Side-chain choices in a minibinder against ribonuclease VapC

The target, the bacterial ribonuclease VapC: MILVDANLLIYARVSSLPQHPRARDWLDARLNESRKVGLPWVSLLGFARLATNRRIFERPLSIQQAWRQIESWLSTANVWIPIPTERHKEILSTLIQHIPEGGNLVPDADLAALAIEHGLILYSTDRDFARFPELHWENPL

The starting design, an 88-residue minibinder: QNYTKKEAEKAVKETEKLMKKVNKKYGFEEEDLPKKIKKMSPEEKKKLAKYLQAKKIFKRAKKSKEEVEDFADEYFFAIQLLKDVLNN

Computed backbone of the complex, before any changes:
């Protein structure tokens, strides 16, 4: 079972990005196999917020286009939404030890904890995830 | 996401640092770039496209009269593009 970061969702949907062909093919393949695909709300909402941002994209998605895309992913048979369990605090406490810098790495630790508590492989292009020893992280691109 | 002013200022500095690293490695700001583009592989052109988008986002955000933390998303997205260039 896998967990998908927001940036992969952006790359898979936004055709103007150079990562798009590989990310689209990768995500389409994962959505057409039997293995469960975890799309957490933090990734879905991160996708919507960034893909609609006209300061990032000249031709951003409308909010309606972003939401329809989210609905399409969530309607896929092998997609589910992982949420924190009672173990989240315990796991996150151990991960915080690996980010003495704090700051923008705190959301990375939170996503890593979500992957660990559900036994998921986190897919992301962000090498910052390599710092978490119990995390199974891969860059699919 | 909600970012502090300090976090956003750190993102500005990180974006500048990464842009310098990309330019040192690939020469995307050199005067002979138009000649280089003609010889680039498809993969090199993808790296250039990522760099140019990051630069465009950064310049647009830096010209704003609004608070730096209001553009943190833009800076962090630019950082991701630049890291993708450097990691491949």
């Amino acid at each position: 079972m896998i967990l998908v970061d927001a940036n992969l969702l952006i790359y898979a949907r936004v055709s103007s990005l150079p990562q798009h062909p590989r990310a689209r093919d990768w995500l389409d393949a994962r959505l057409n196999e039997s293995r469960k695909v975890g799309l957490p709300w933090v990734s879905l909402l991160g996708f919507a917020r960034l893909a609609t941002n006209r300061r990032i994209f000249e031709r951003p998605l409308s909010i309606q286009q972003a939401w329809r895309q989210i609905e399409s992913w969530l309607s896929t048979a092998n997609v589910w939404i992982p949420i924190p369990t009672e173990r989240h605090k315990e796991i996150l406490s151990t991960l915080i030890q690996h980010i003495p810098e704090g700051g923008n790495l705190v959301p990375d630790a939170d996503l890593a904890a979500l992957a660990i508590e559900h036994g998921l492989i986190l897919y992301s292009t962000d090498r910052d995830f390599a710092r978490f020893p119990e995390l199974h992280w891969e860059n699919p691109l | 996401q909600n970012y502090t002013k300090k976090e956003a200022e750190k993102a500005v500095k990180e974006t500048e640092k990464l842009m310098k690293k990309v330019n040192k490695k690939y020469g995307f700001e050199e005067e002979d770039l138009p000649k280089k583009i003609k010889k680039m592989s498809p993969e090199e052109k993808k790296k250039l496209a990522k760099y140019l988008q990051a630069k465009k986002i950064f310049k647009r955000a830096k010209k704003s009269k609004e608070e730096v933390e209001d553009f943190a998303d833009e800076y962090f997205f630019a950082i991701q593009l630049l890291k993708d260039v450097l990691n491949n």

The binder rests its third and fourth helices against a site with a nonpolar middle and a polar rim. Target Ile10, Leu17, Ile56 and Phe57 form the middle, and around them lie the target's charged Arg49, Arg55, Glu58 and the stretch from Asp126 to Asp128.

Nothing here is measured in a lab; every structure and outcome is a computed prediction. Each variant makes one mutation in the binder and is compared with the running best, initially the starting design.

Binder Asp73, in helix 4, forms a salt bridge with target Arg49 and leans on target Leu50. Is Asp73Ser harmful or helpful to the complex?

Result: Very harmful, by prediction. The binder no longer has a reliable placement on the target. Serine is shorter and uncharged, so losing the pairing with arginine is the likely cause.

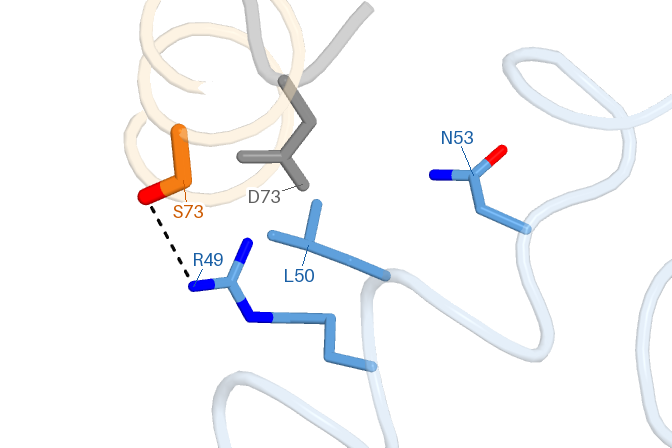
Asp73Ser beside target Arg49, Leu50 and Asn53, with the old side chain in gray, the new one in orange and target residues in blue. Each close-up shows one of several predicted models, with close polar atoms joined by dashes; a bond that most other predictions lack is treated as absent in the text.

Binder Ile57, in helix 3, sits against target Ile56. What happens to binding if we go with Ile57Val?

Result: Predicted binding is roughly unchanged, and isoleucine stays. Valine still meets target Ile56, while binder Gln53 gains a hydrogen bond to that residue's backbone. A slightly smaller nonpolar side chain seems able to do the same job.

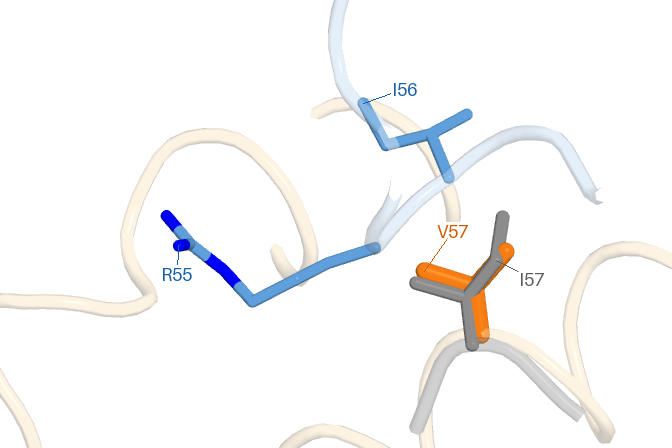
Ile57Val with target Arg55 and Ile56.

Binder Lys56, also in helix 3, makes a salt bridge with target Glu58. Does Lys56Gly improve or worsen binding?

Result: It worsens predicted binding sharply, leaving the arrangement of the complex uncertain. Glycine removes the charge pair and also tends to destabilize helices, and either effect could be responsible.

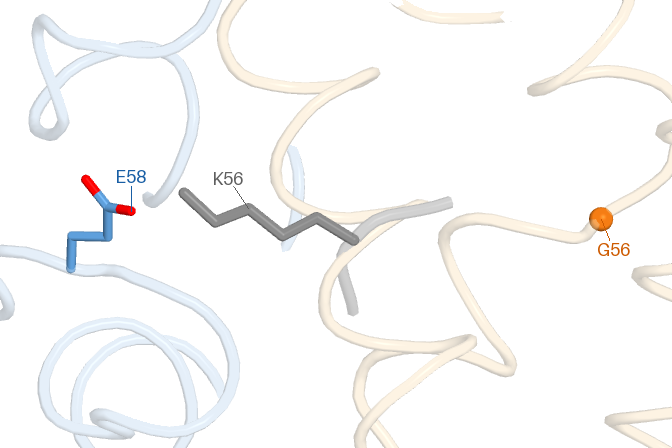
Lys56Gly, overlaid on the earlier design's pose, with target Glu58.

Binder Asp84, late in helix 4, is hydrogen-bonded to target Gln19. If we introduce Asp84Lys, should we expect the binder to improve?

Result: No, expect a steep decline. No convincing bound structure emerges. A plausible reason is that the mutation swaps a negative charge for a positive one near target Arg127, inviting repulsion.

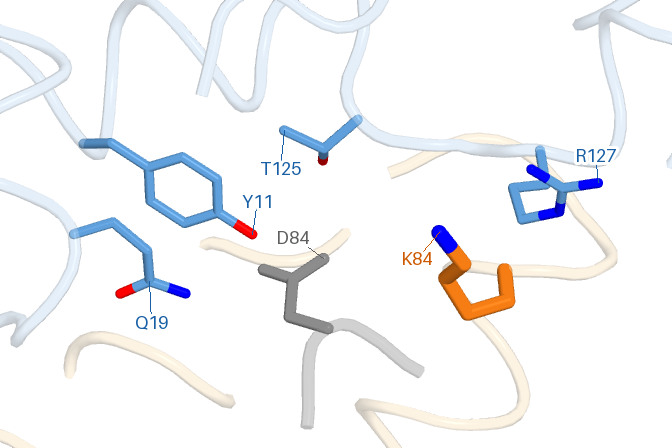
Asp84Lys, overlaid on the earlier design's pose, with target Tyr11, Gln19, Thr125 and Arg127.

Back in helix 3, binder Ile57 makes its nonpolar contact with target Ile56. How is binding affected by Ile57Asn?

Result: Very negatively, in the prediction, which cannot place the binder with confidence. Since the similarly sized valine is tolerated, polarity is the likelier problem. An amide pressed against isoleucine gives up water and gets no hydrogen bond from that side chain in return.

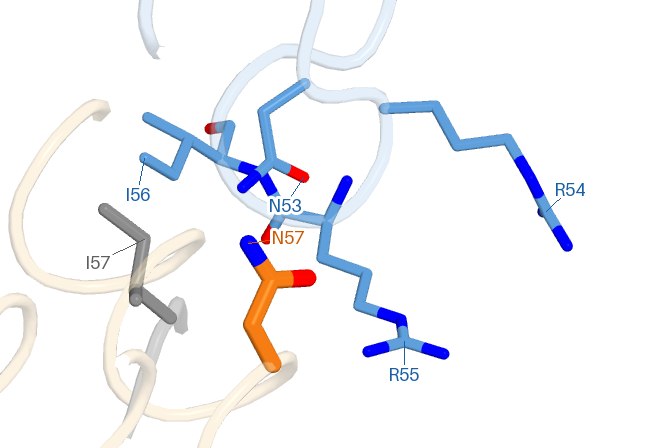
Ile57Asn, overlaid on the earlier design's pose, with target Asn53, Arg54, Arg55 and Ile56.

Binder Lys46, in helix 3, only grazes target Pro18. Is Lys46Glu likely to hurt the interaction?

Result: No, it is predicted to help, and this variant becomes the running best. Glu46 forms a salt bridge with target Arg22. Reversing the charge probably turns an unfavorable neighbor into a partner.

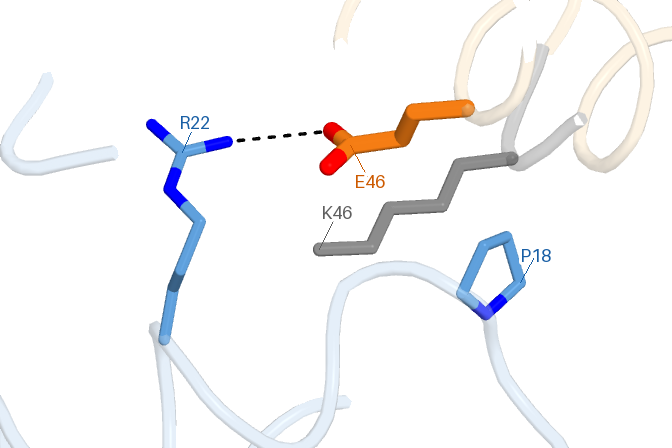
Lys46Glu with target Pro18 and Arg22.

In the new running best, binder Gln53 in helix 3 makes a hydrogen bond to the backbone of target Ile56. Is Gln53His harmful or helpful?

Result: Neither; the prediction is roughly neutral, so glutamine stays. Histidine keeps the backbone bond and adds contact with target Phe57, while binder Glu46 settles against target Pro18. The shared hydrogen bond may matter more than the added packing.

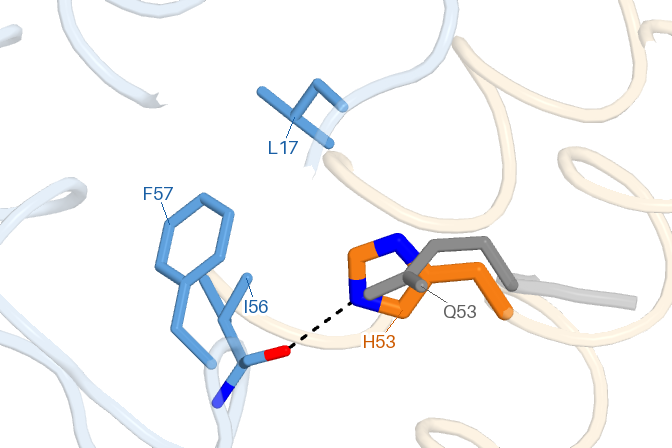
Gln53His with target Leu17, Ile56 and Phe57.

Binder Asp73 still pairs with target Arg49 and touches target Leu50. What happens to binding with Asp73Asn?

Result: Predicted binding gets much weaker, with no dependable pose. Asparagine has nearly the shape of aspartate but lacks its charge. Taken with the serine variant, this points to negative charge as what the position needs.

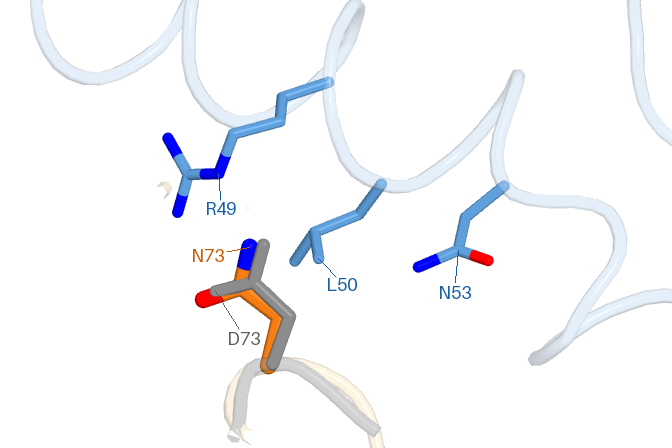
Asp73Asn, overlaid on the earlier design's pose, with target Arg49, Leu50 and Asn53.

Next along helix 4, binder Glu74 has a hydrogen bond to target Asn53 and a salt bridge to target Arg55, and lies against that arginine and target Ile56. Does Glu74Asp improve or worsen binding?

Result: It worsens modelled binding. Aspartate keeps these same interactions, but binder Arg60 loses its packing against target Arg55. The shorter side chain may force a small shift around this target loop, though the contacts explain the decline only in part.

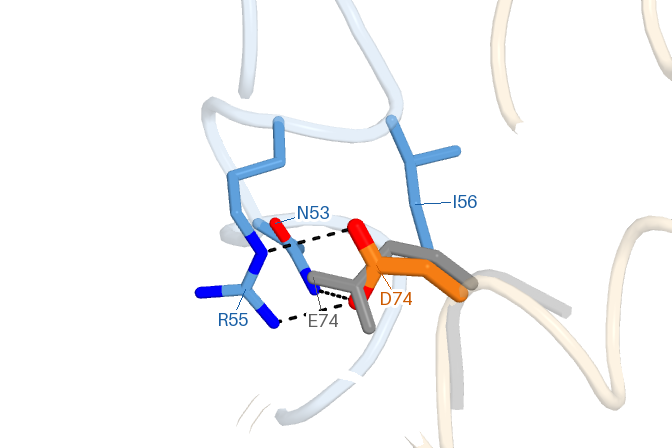
Glu74Asp with target Asn53, Arg55 and Ile56.

Binder Lys50, in helix 3, lies across target Pro18 and Gln19. Should we expect Lys50Ile to improve the binder?

Result: Yes, improvement is expected, and Ile50 joins Glu46 in the running best. Isoleucine touches the same target residues. Over in helix 4, binder Leu81 now meets target Tyr11, and binder Asp84 gains hydrogen bonds to target Tyr11 and Thr125. A compact nonpolar side chain probably suits the proline ring better and may let the neighboring helix sit closer.

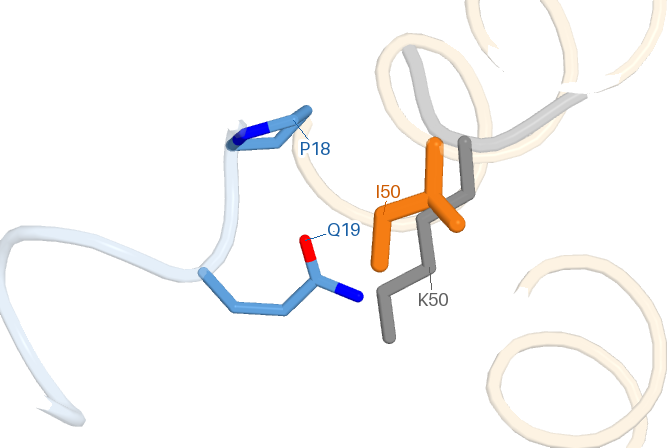
Lys50Ile with target Pro18 and Gln19.

Binder Asp84 now has hydrogen bonds to target Tyr11, Gln19 and Thr125. How is binding affected by Asp84Thr?

Result: Negatively, according to the prediction. Those bonds disappear, leaving only a faint touch on target Thr125. Threonine branches close to the backbone and seems to lack the reach to engage this patch.

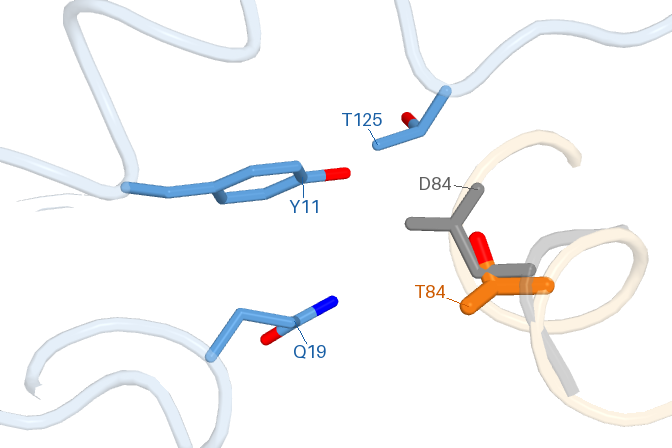
Asp84Thr with target Tyr11, Gln19 and Thr125.

Binder Asn87, at the end of helix 4, rests on target Arg127. Is Asn87Glu likely to hurt the interaction?

Result: No, the predicted interaction stays about the same, and asparagine is retained. Glutamate touches target Arg127 without forming a salt bridge. Binder Arg60 trades its salt bridge with target Glu58 for a hydrogen bond to the backbone of target Arg54, and binder Asp84 loses its bond to target Gln19. Placing opposite charges close together does not guarantee a gain.

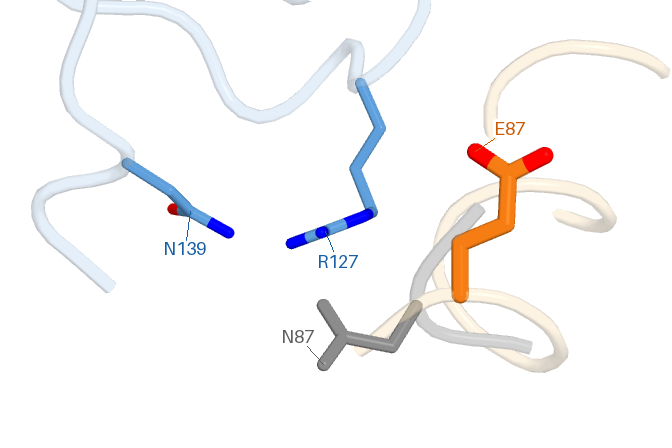
Asn87Glu with target Arg127 and Asn139.

In the running best, binder Asp84 keeps its bonds to target Tyr11, Gln19 and Thr125. Is Asp84Phe harmful or helpful?

Result: Neither; it is computed to be roughly neutral and is not carried forward. The ring lies against target Gln19, Thr125 and Leu141, and binder Gln80 gains a hydrogen bond to target Asp126. Meanwhile, binder Gln53 loses contact with target Leu17, as does binder Leu81 with target Tyr11. The new interactions appear to offset the lost ones.

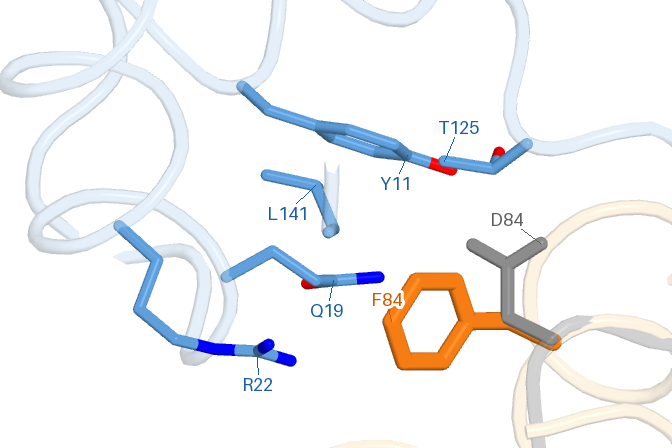
Asp84Phe with target Tyr11, Gln19, Arg22, Thr125 and Leu141.

Binder Phe71, early in helix 4, sits against target Arg55. What happens to binding if we go with Phe71Leu?

Result: Predicted binding improves, and Leu71 enters the running best. Leucine keeps the contact with target Arg55, while the backbone of binder Asp70 loses a hydrogen bond to that arginine. The contacts do not explain the gain, though leucine's smaller size or its preference for helices might contribute.

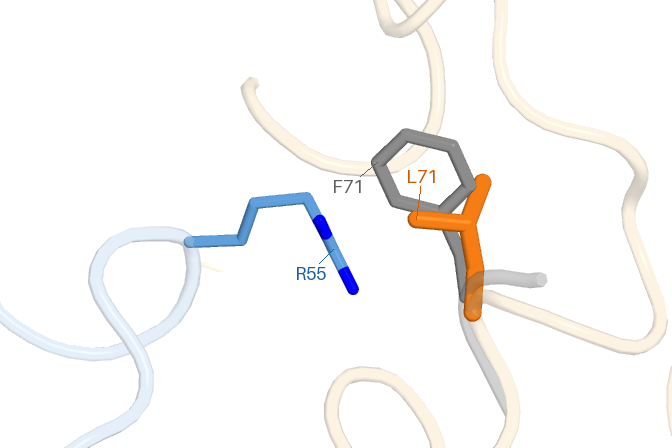
Phe71Leu with target Arg55.

Binder Asp84 remains bonded to target Tyr11, Gln19 and Thr125. Does lengthening it with Asp84Glu improve or worsen binding?

Result: Neither; the prediction looks neutral, so aspartate stays. Glutamate preserves those hydrogen bonds and also packs against target Tyr11 and Thr125. Binder Gln80 gains a bond to target Thr125, but binder Asn87 and Asn88 let go of target Arg127 and Asn139, respectively. The extra length seems to fit, at some cost to the binder's tail.

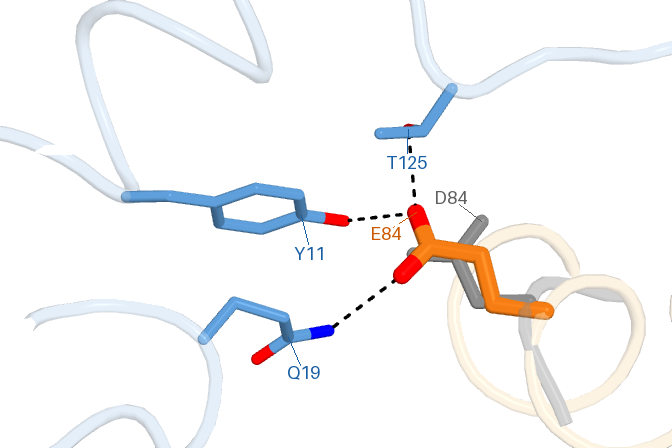
Asp84Glu with target Tyr11, Gln19 and Thr125.

Binder Gln1, in the opening loop, touches target Arg49 in the starting design but has no consistent contact in the running best. Should we expect Gln1Ser to improve the binder?

Result: No, expect no meaningful change, and glutamine remains. Serine finds no lasting partner either, which suggests that this end of the chain contributes little.

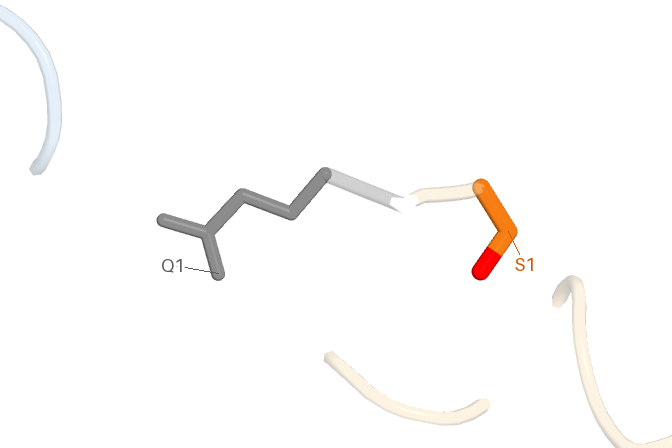
Gln1Ser, with the old binder overlaid on the new pose and no target residue near enough to draw.

Binder Asp70, in helix 4, only brushes target Arg55. How is binding affected by Asp70Arg?

Result: Hardly at all, by prediction, and the running best stands. Arginine makes similarly slight contact, and binder Asp84 loses its hydrogen bond to target Gln19. The side chain is probably too loosely engaged for its charge to matter much.

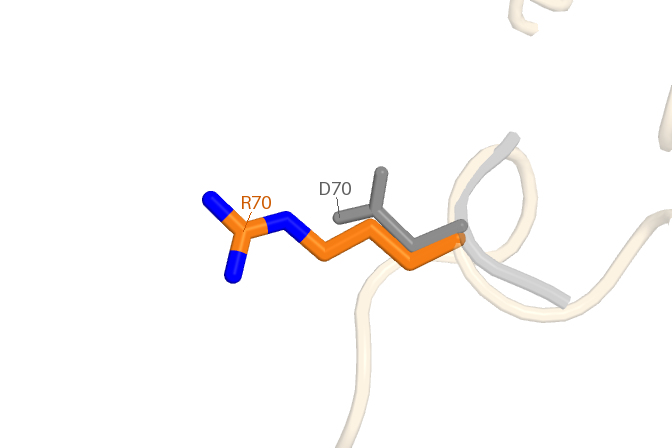
Asp70Arg, with no target residue near enough to draw.

The best design overall carries Lys46Glu, Lys50Ile and Phe71Leu. It ranks far above the start, and its interface is predicted with confidence.

Its sequence: QNYTKKEAEKAVKETEKLMKKVNKKYGFEEEDLPKKIKKMSPEEKEKLAIYLQAKKIFKRAKKSKEEVEDLADEYFFAIQLLKDVLNN

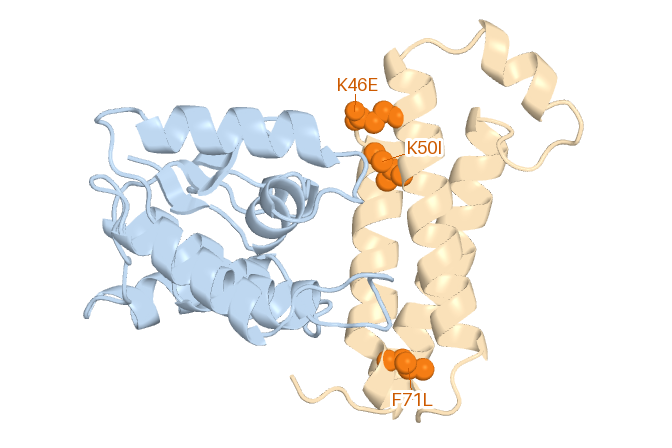
The whole final complex, with the target in pale blue, the binder in pale orange and the side chains that differ from the start as orange spheres.

Against VapC, the predictions favor a nonpolar center ringed by matched charges. In the center, binder Phe77 covers target Ile10, Tyr11, Leu17, Ile56 and Phe57, although no variant tests it. Binder position 57 calls for a nonpolar side chain, with isoleucine or valine serving. Isoleucine is preferred to lysine at binder position 50, over target Pro18, and leucine to phenylalanine at binder position 71, beside target Arg55.

On the rim, the favored pairs are binder Glu46 with target Arg22, binder Lys56 with target Glu58, binder Asp73 with target Arg49, and binder Glu74 with target Arg55. Binder position 84 appears to need a side chain that reaches the patch around target Gln19 and Thr125, whether through the hydrogen bonds of aspartate or glutamate or the packing of phenylalanine. Binder positions 1, 53, 70 and 87 tolerate the substitutions tried. The binder changes that the predictions advise against are removing the charge at 73, shortening the acid at 74, and placing glycine at 56, a polar amide at 57, or lysine or threonine at 84.